# Tuning a minibinder against a tetracyclin repressor-like domain

The target was a tetracyclin repressor-like C-terminal domain-containing protein from Cytophagales.

Target sequence: MRALIKEQPTAGSKLRAVVRFFETYVDSPIIQGGCPILNVAIEADDSNPALREEAAKTLHMIQSSLMHILERGIQMGQLKEGIDTEFYATLIIASLEGGIMMSKVRNSNDDMKKVIRHLEMVISSLER

Starting minibinder: DVFDLVDELERLLKDFESKQNPEEKINQLIKILRIIRKLLKVFFDFINDDDDDDDDDDDDGGGGGSKKLRESLKKNLPEVFVSFFAILFVI

Backbone model:
């Protein structure tokens, strides 16, 4: 009935909704069948400029979107003043990436659940 | 349209395993990244812009795009993020 994101349209609820999308990551059918990208060896030069640029654009978009959620939460008085939004957006992305890789290696949601629990503690510490 | 983007992503992912030439693999990854970015924009726009259309658009008989959008994002977003992070991991 209520979507997780709509139940409480605050910065905190939006951030929690984002991280909780990964809670059952290993149960996804595509993940159970293996990721095609990880299954194929890639022998690129030390860096392909066009590939690196496209990856950087995508990473920047995710970071900017998370910063926007944080910045709006500060503006609306939902989050504490003085939060370094870039710092926290970076940590959220890195934590989720680490949780995905560990969950893939172990074929288990346990590591990701710990990452999500920690991220939710961080989100709570930012709330006013 | 989100459904077209998801279909294209899945096609590009399935076709990726058949690539043997390193240049073809790299070009395919670039195409995949562009689709991923479009899907992520839809997702974050959905998260940040839920003021009106999400609440009860489904009773007009012709719409339903917002409900279909949410269900499609919930179903496919894990694959989108995993594909992106897999690309970051290998580069």

Every structure and outcome here is a computed prediction, and none was measured in an experiment.

## Mutant 1: E17→V, L40→M, F84→Y

With E17→V, L40→M and F84→Y, the binder ranked lower than the start. In its first helix, V17 lost the target's V40, and in its second, M40 lost the target's M61. In the third, Y84 kept the phenylalanine's contacts and added a hydrogen bond to the backbone of target L59, which apparently did not offset the losses.

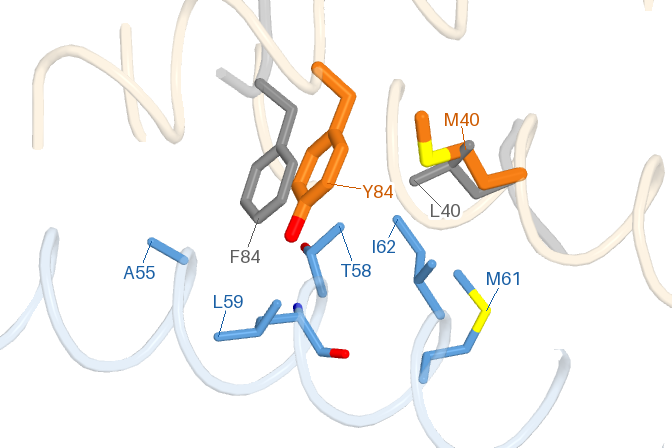
F84→Y and L40→M near target T58, L59, M61 and I62, with old side chains gray, new ones orange and target residues blue. Only one of the repeated predictions is pictured each time, with dashes for its possible hydrogen bonds; the text follows the consensus of the predictions, so the two can differ.

## Mutant 2: K25→R, L29→K, A86→E

Combining K25→R, L29→K and A86→E lowered the ranking. The binder shifted, and R25 left the target's V40 and A41. K29 gained a salt bridge to target E43, but both it and E86 lost target I37, perhaps a poor trade of hydrophobic contact for charge.

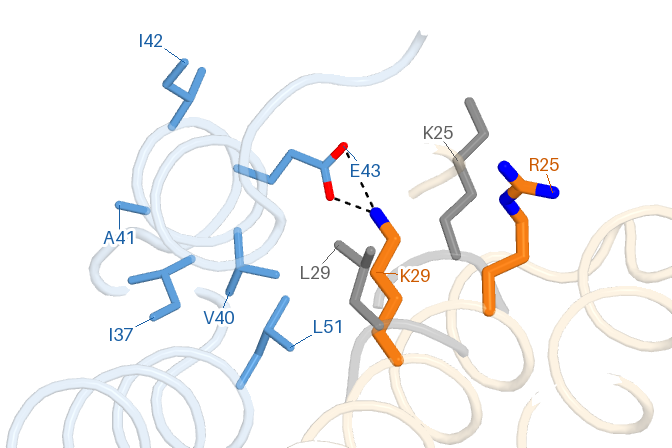
L29→K and K25→R near target I37, V40, A41 and E43.

## Mutant 3: L40→F, K67→E, A86→E

L40→F, K67→E and A86→E ranked far lower. E86 left the target's I37 and L38 to hydrogen-bond with S28, while position 67 stayed off the interface. The bulkier F40 reached target S65 and may have helped displace the binder, whose first helix lost contacts.

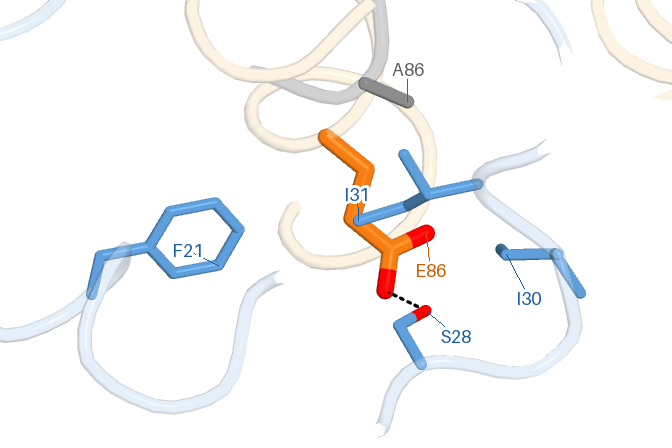
A86→E near target S28, I30 and I31, with the old binder laid onto the new pose.

## Mutant 4: F16→I, K25→L, F84→N

The mutant carrying F16→I, K25→L and F84→N ranked lower. As the binder moved, neither I16 nor L25 held on to the target. The small, polar N84 abandoned the target's T58, L59 and I62, a largely nonpolar surface that probably suited the ring better.

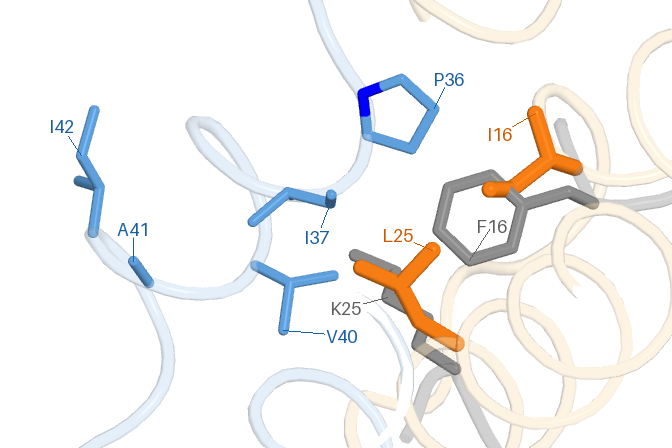
F16→I and K25→L near target P36, I37, V40 and A41.

## Mutant 5: F16→L, F46→M, S83→T

F16→L, F46→M and S83→T left the ranking about level, so the start remained the running best. L16 covered the target's P36, I37 and V40, though not I42, suggesting that a ring was optional here. T83 sat more firmly against target I37, and position 46 stayed out of contact.

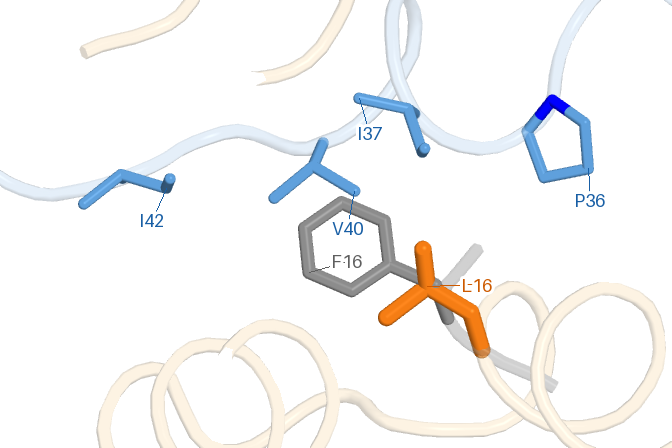
F16→L beside target P36, I37, V40 and I42.

## Mutant 6: I26→L, R70→V, F89→K

The ranking fell with I26→L, R70→V and F89→K. L26 kept the target's L51 but lost A44 and N48, and K89 exchanged target M101 for Q32. Position 70 made no lasting contact. The whole binder shifted, which made blame hard to assign.

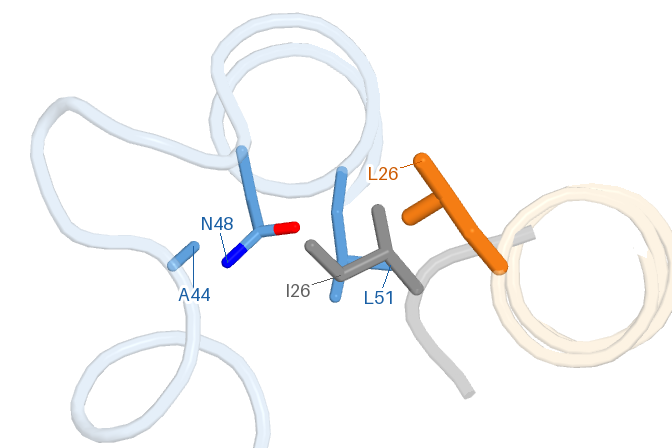
I26→L beside target A44, N48 and L51.

## Mutant 7: F43→Y, K74→D, V82→F

F43→Y, K74→D and V82→F ranked higher, and all three were carried into the new running best. In the third helix, V82 had touched the target's Y25 and I31, whereas F82 spread across F22, Y25, S28 and I30. A broad ring among aromatic neighbors was a plausible source of the gain, though it was not tested alone. Y43 kept the target's V18 and F21, and D74 only grazed F21.

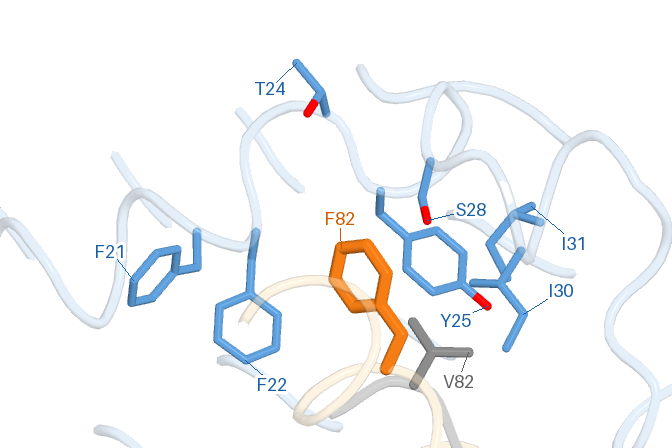
V82→F among target F22, Y25, S28 and I30.

## Mutant 8: K25→R, F46→V, S83→T

After K25→R, F46→V and S83→T, the ranking hardly moved, and the running best stood. R25 stayed against the target's V40 but lost the hydrogen bond to the A41 backbone, which therefore seemed dispensable. Binder positions 46 and 83 still offered little or no contact.

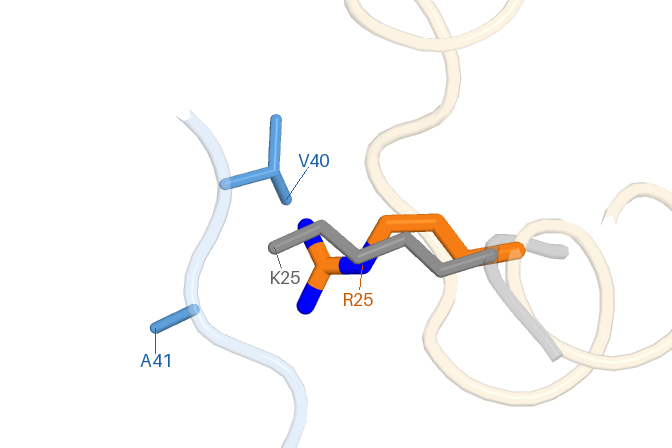
K25→R beside target V40 and A41.

## Mutant 9: K41→E, E79→Y, F81→M

Together, K41→E, E79→Y and F81→M ranked lower. Binder F81 had lain against both F21 and F22 of the target, but methionine reached only F22, a possible cost of losing the ring. Y79 merely kept target I30, and E41 settled closer to target M61.

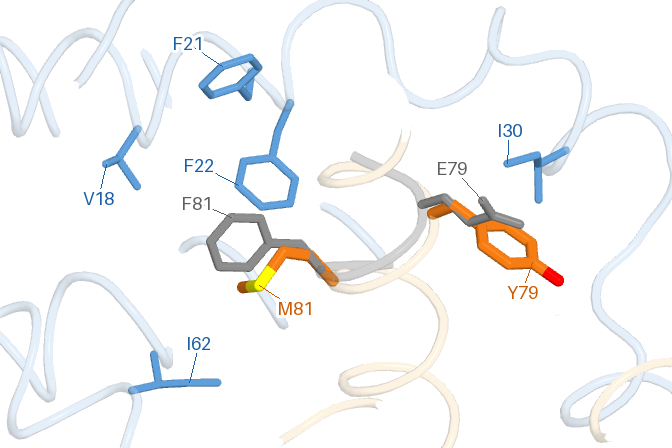
F81→M and E79→Y near target F21, F22 and I30.

## Mutant 10: K41→M, D50→W, F82→L

A lower ranking followed K41→M, D50→W and F82→L. W50 traded the target's P9 for a wide patch including K14, I69 and M76, and M41 leaned on target M61. However, L82 lost target F22 and S28, binder Y43 lost its partners, and binder D51 lost its salt bridge to target K14. Those losses may have outweighed the new surface.

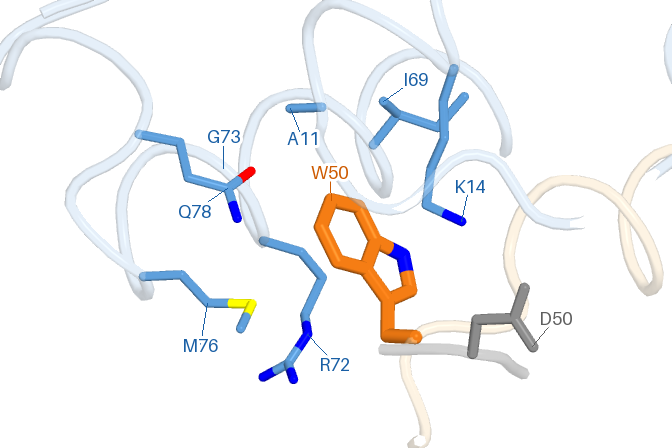
D50→W near target K14, I69, R72 and M76.

## Mutant 11: F16→L, D50→E, S66→E

F16→L, D50→E and S66→E ranked higher and became part of the running best. L16 kept the target's P36, I37 and V40, E50 kept target P9, and position 66 remained off the interface. Binder L29 regained target I37, but the contacts otherwise left the improvement unexplained.

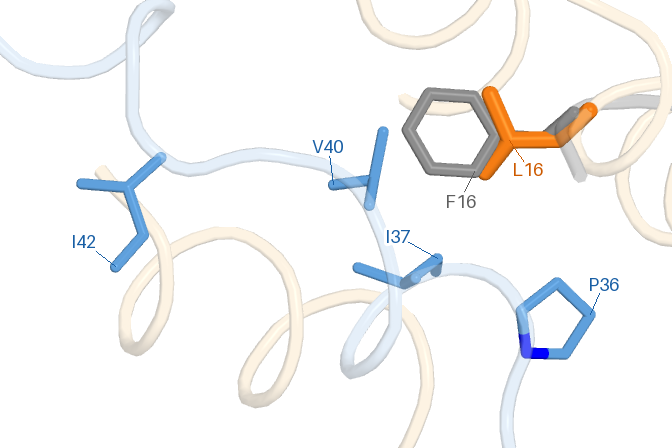
F16→L next to target P36, I37 and V40.

## Mutant 12: P78→S, A86→E, V90→S

With P78→S, A86→E and V90→S, the design ranked lower. E86 added a hydrogen bond to the target's Y25 and a salt bridge to K104. Both serines gave up nonpolar contact, the likelier problem: S78 barely reached target F21, and S90 left target I37 and L38 for a hydrogen bond to the V40 backbone.

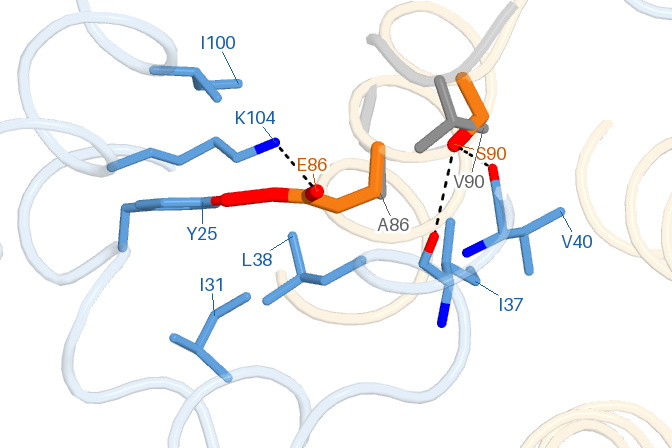
A86→E and V90→S near target Y25, I37, L38, V40 and K104.

## Mutant 13: Q20→T, A86→E, F89→Q

Q20→T, A86→E and F89→Q ranked about even with the running best and were not kept. E86 again paired with the target's Y25 and K104, showing that glutamate could be accommodated. Those bonds may have balanced Q89's loss of target L38. Position 20, in a binder loop, stayed clear of the target.

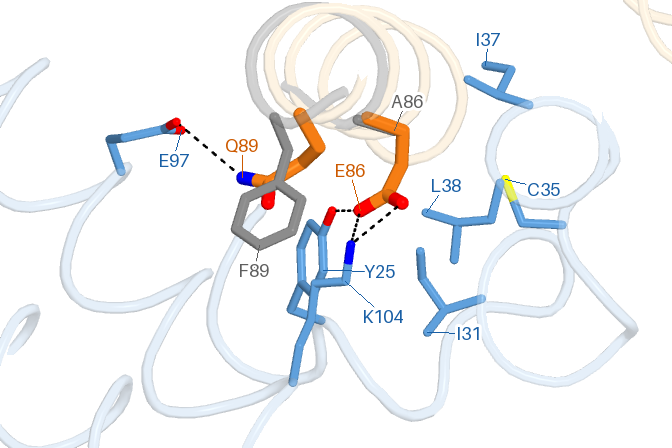
A86→E and F89→Q near target Y25, L38 and K104.

## Mutant 14: L9→H, F46→V, I91→L

The ranking was essentially unchanged by L9→H, F46→V and I91→L, so the running best stayed. Binder positions 9 and 46 had no stable contacts before or after. At the binder's tip, leucine met the target's L51 as its isomer isoleucine had.

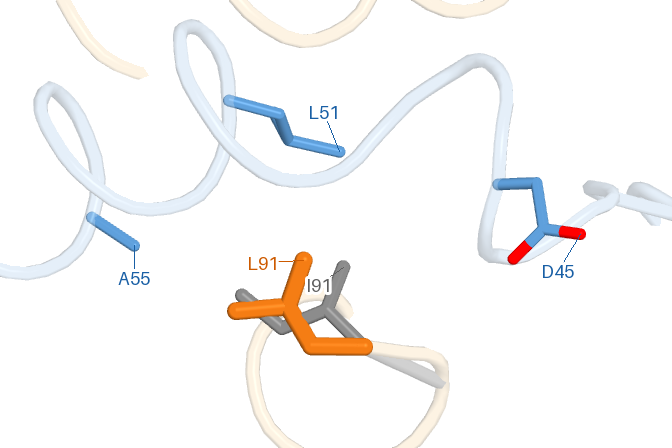
I91→L near target D45, L51 and A55.

## Mutant 15: K41→F, P78→F, F84→V

K41→F, P78→F and F84→V sent the ranking far lower. The new rings met the target's M61 and F21, respectively, but V84 lost target L59 and only brushed T58 and I62. Valine was probably too short to fill that site, though the added bulk elsewhere could also explain why the binder shifted.

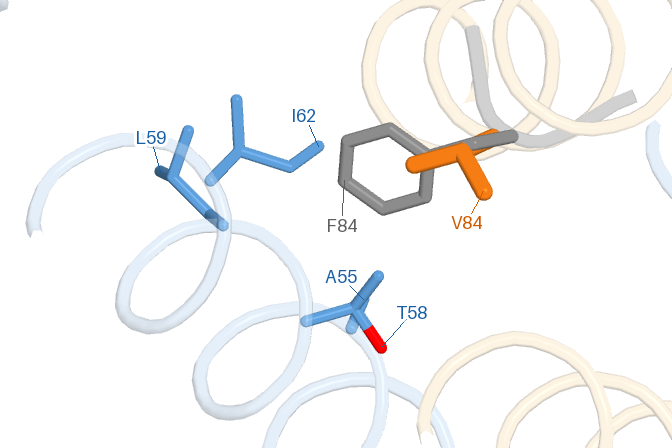
F84→V beside target T58, L59 and I62.

## Mutant 16: I26→Y, N48→L, L88→Q

This mutant, with I26→Y, N48→L and L88→Q, ranked lower. Y26, L48 and Q88 gained hydrogen bonds involving the target's E43, R72 and E97, respectively. Meanwhile binder P78 lost target F21 and binder F85 lost target I93, hinting that the third helix sat less snugly.

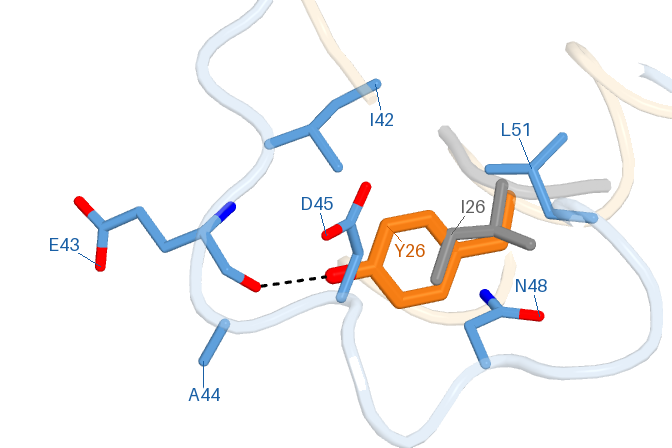
I26→Y near target I42, E43, N48 and L51.

## Mutant 17: I47→Q, F82→E, L88→Y

The design ranked far lower with I47→Q, F82→E and L88→Y. E82 lost the target's F22, S28 and I30, and its charge was probably ill suited to this mostly hydrophobic patch. Position 47 lost its backbone hydrogen bond to target K14, while Y88 only skimmed target E97.

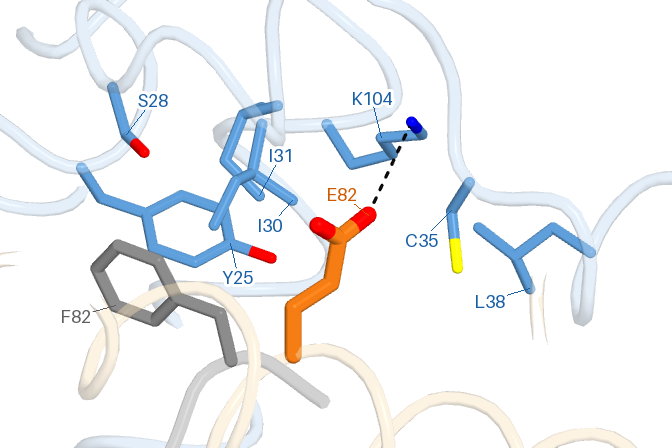
F82→E near target Y25, S28, I30 and I31.

## Mutant 18: R34→Q, R70→L, E79→S

R34→Q, R70→L and E79→S ranked lower. Neutral Q34 still touched the target's E54 but could not form arginine's salt bridge, a likely cost. The shorter S79 nearly lost target I30, and L70 made only glancing contact with target I5.

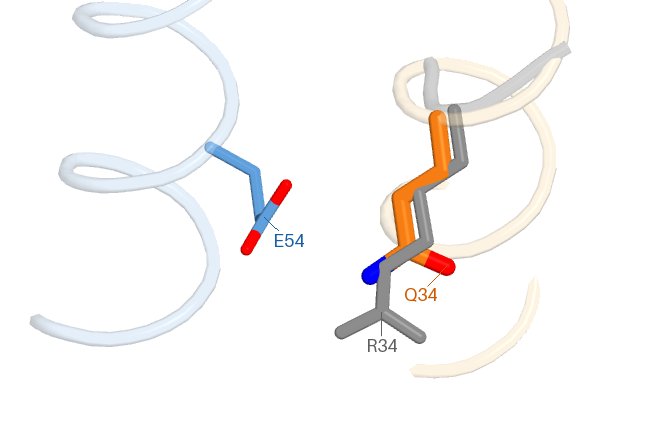
R34→Q beside target E54.

## Mutant 19: I26→S, N48→R, R70→V

Introducing I26→S, N48→R and R70→V gave a far lower ranking. S26 left the target's N48 and L51 for a hydrogen bond to the D45 backbone, perhaps too little to replace a hydrophobic contact. R48 kept target H68 and V70 made no contact, while binder Y43, F44 and V90 each lost a nonpolar partner.

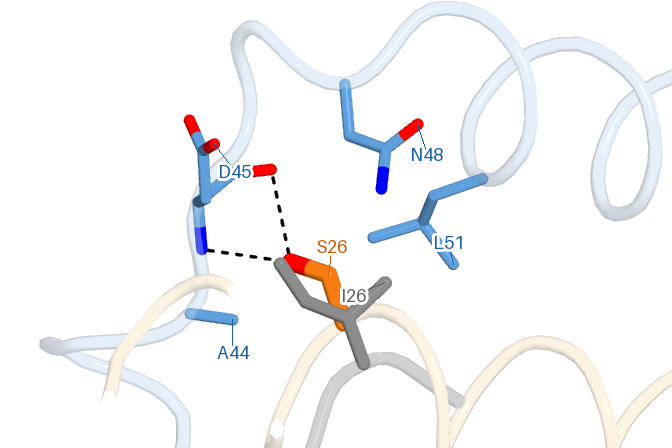
I26→S near target D45, N48 and L51.

## What this target wants

Mutant 11 was the best design overall. It carried F16→L, F43→Y, D50→E, S66→E, K74→D and V82→F, ranked far higher than the start, and had a confidently predicted interface.

Final minibinder: DVFDLVDELERLLKDLESKQNPEEKINQLIKILRIIRKLLKVYFDFINDEDDDDDDDDDDGGGGGEKKLRESLDKNLPEVFFSFFAILFVI

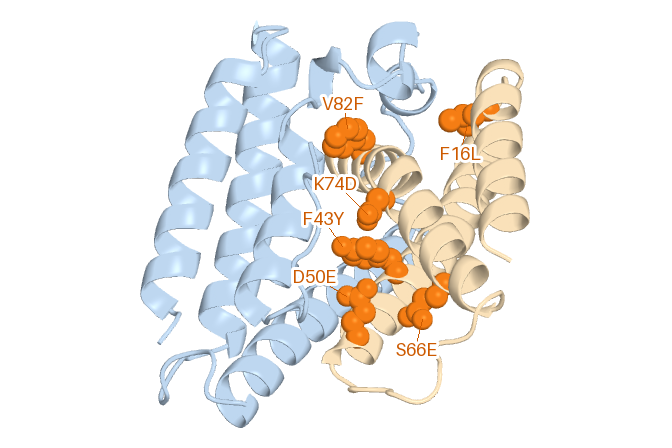
The final complex, with the target pale blue, the binder pale orange and side chains that differ from the start as orange spheres.

The predictions favored a broad hydrophobic interface, though grouped substitutions make each position's role an inference. In the binder's third helix, they favored phenylalanine at 81 and 82 against the target's F21, F22 and Y25, and at 84 against T58, L59 and I62. Binder F85 covered target I93 and I100, and V90 covered target I37 and L38. In the first helix, leucine or phenylalanine at 16 served the target's P36, I37 and V40.

In the second helix, the predictions favored isoleucine at 26 against target L51, leucine at 40 against target M61 and I62, and an aromatic ring at 43 against target V18 and F21. Charges were paired, with binder R34 and R37 facing target E54 and binder D51 facing target K14.

The changes to avoid, by these predictions, were smaller or polar replacements at binder positions 26, 82, 84 and 90. Extra hydrogen bonds or bulk generally did not pay when established hydrophobic contacts were lost.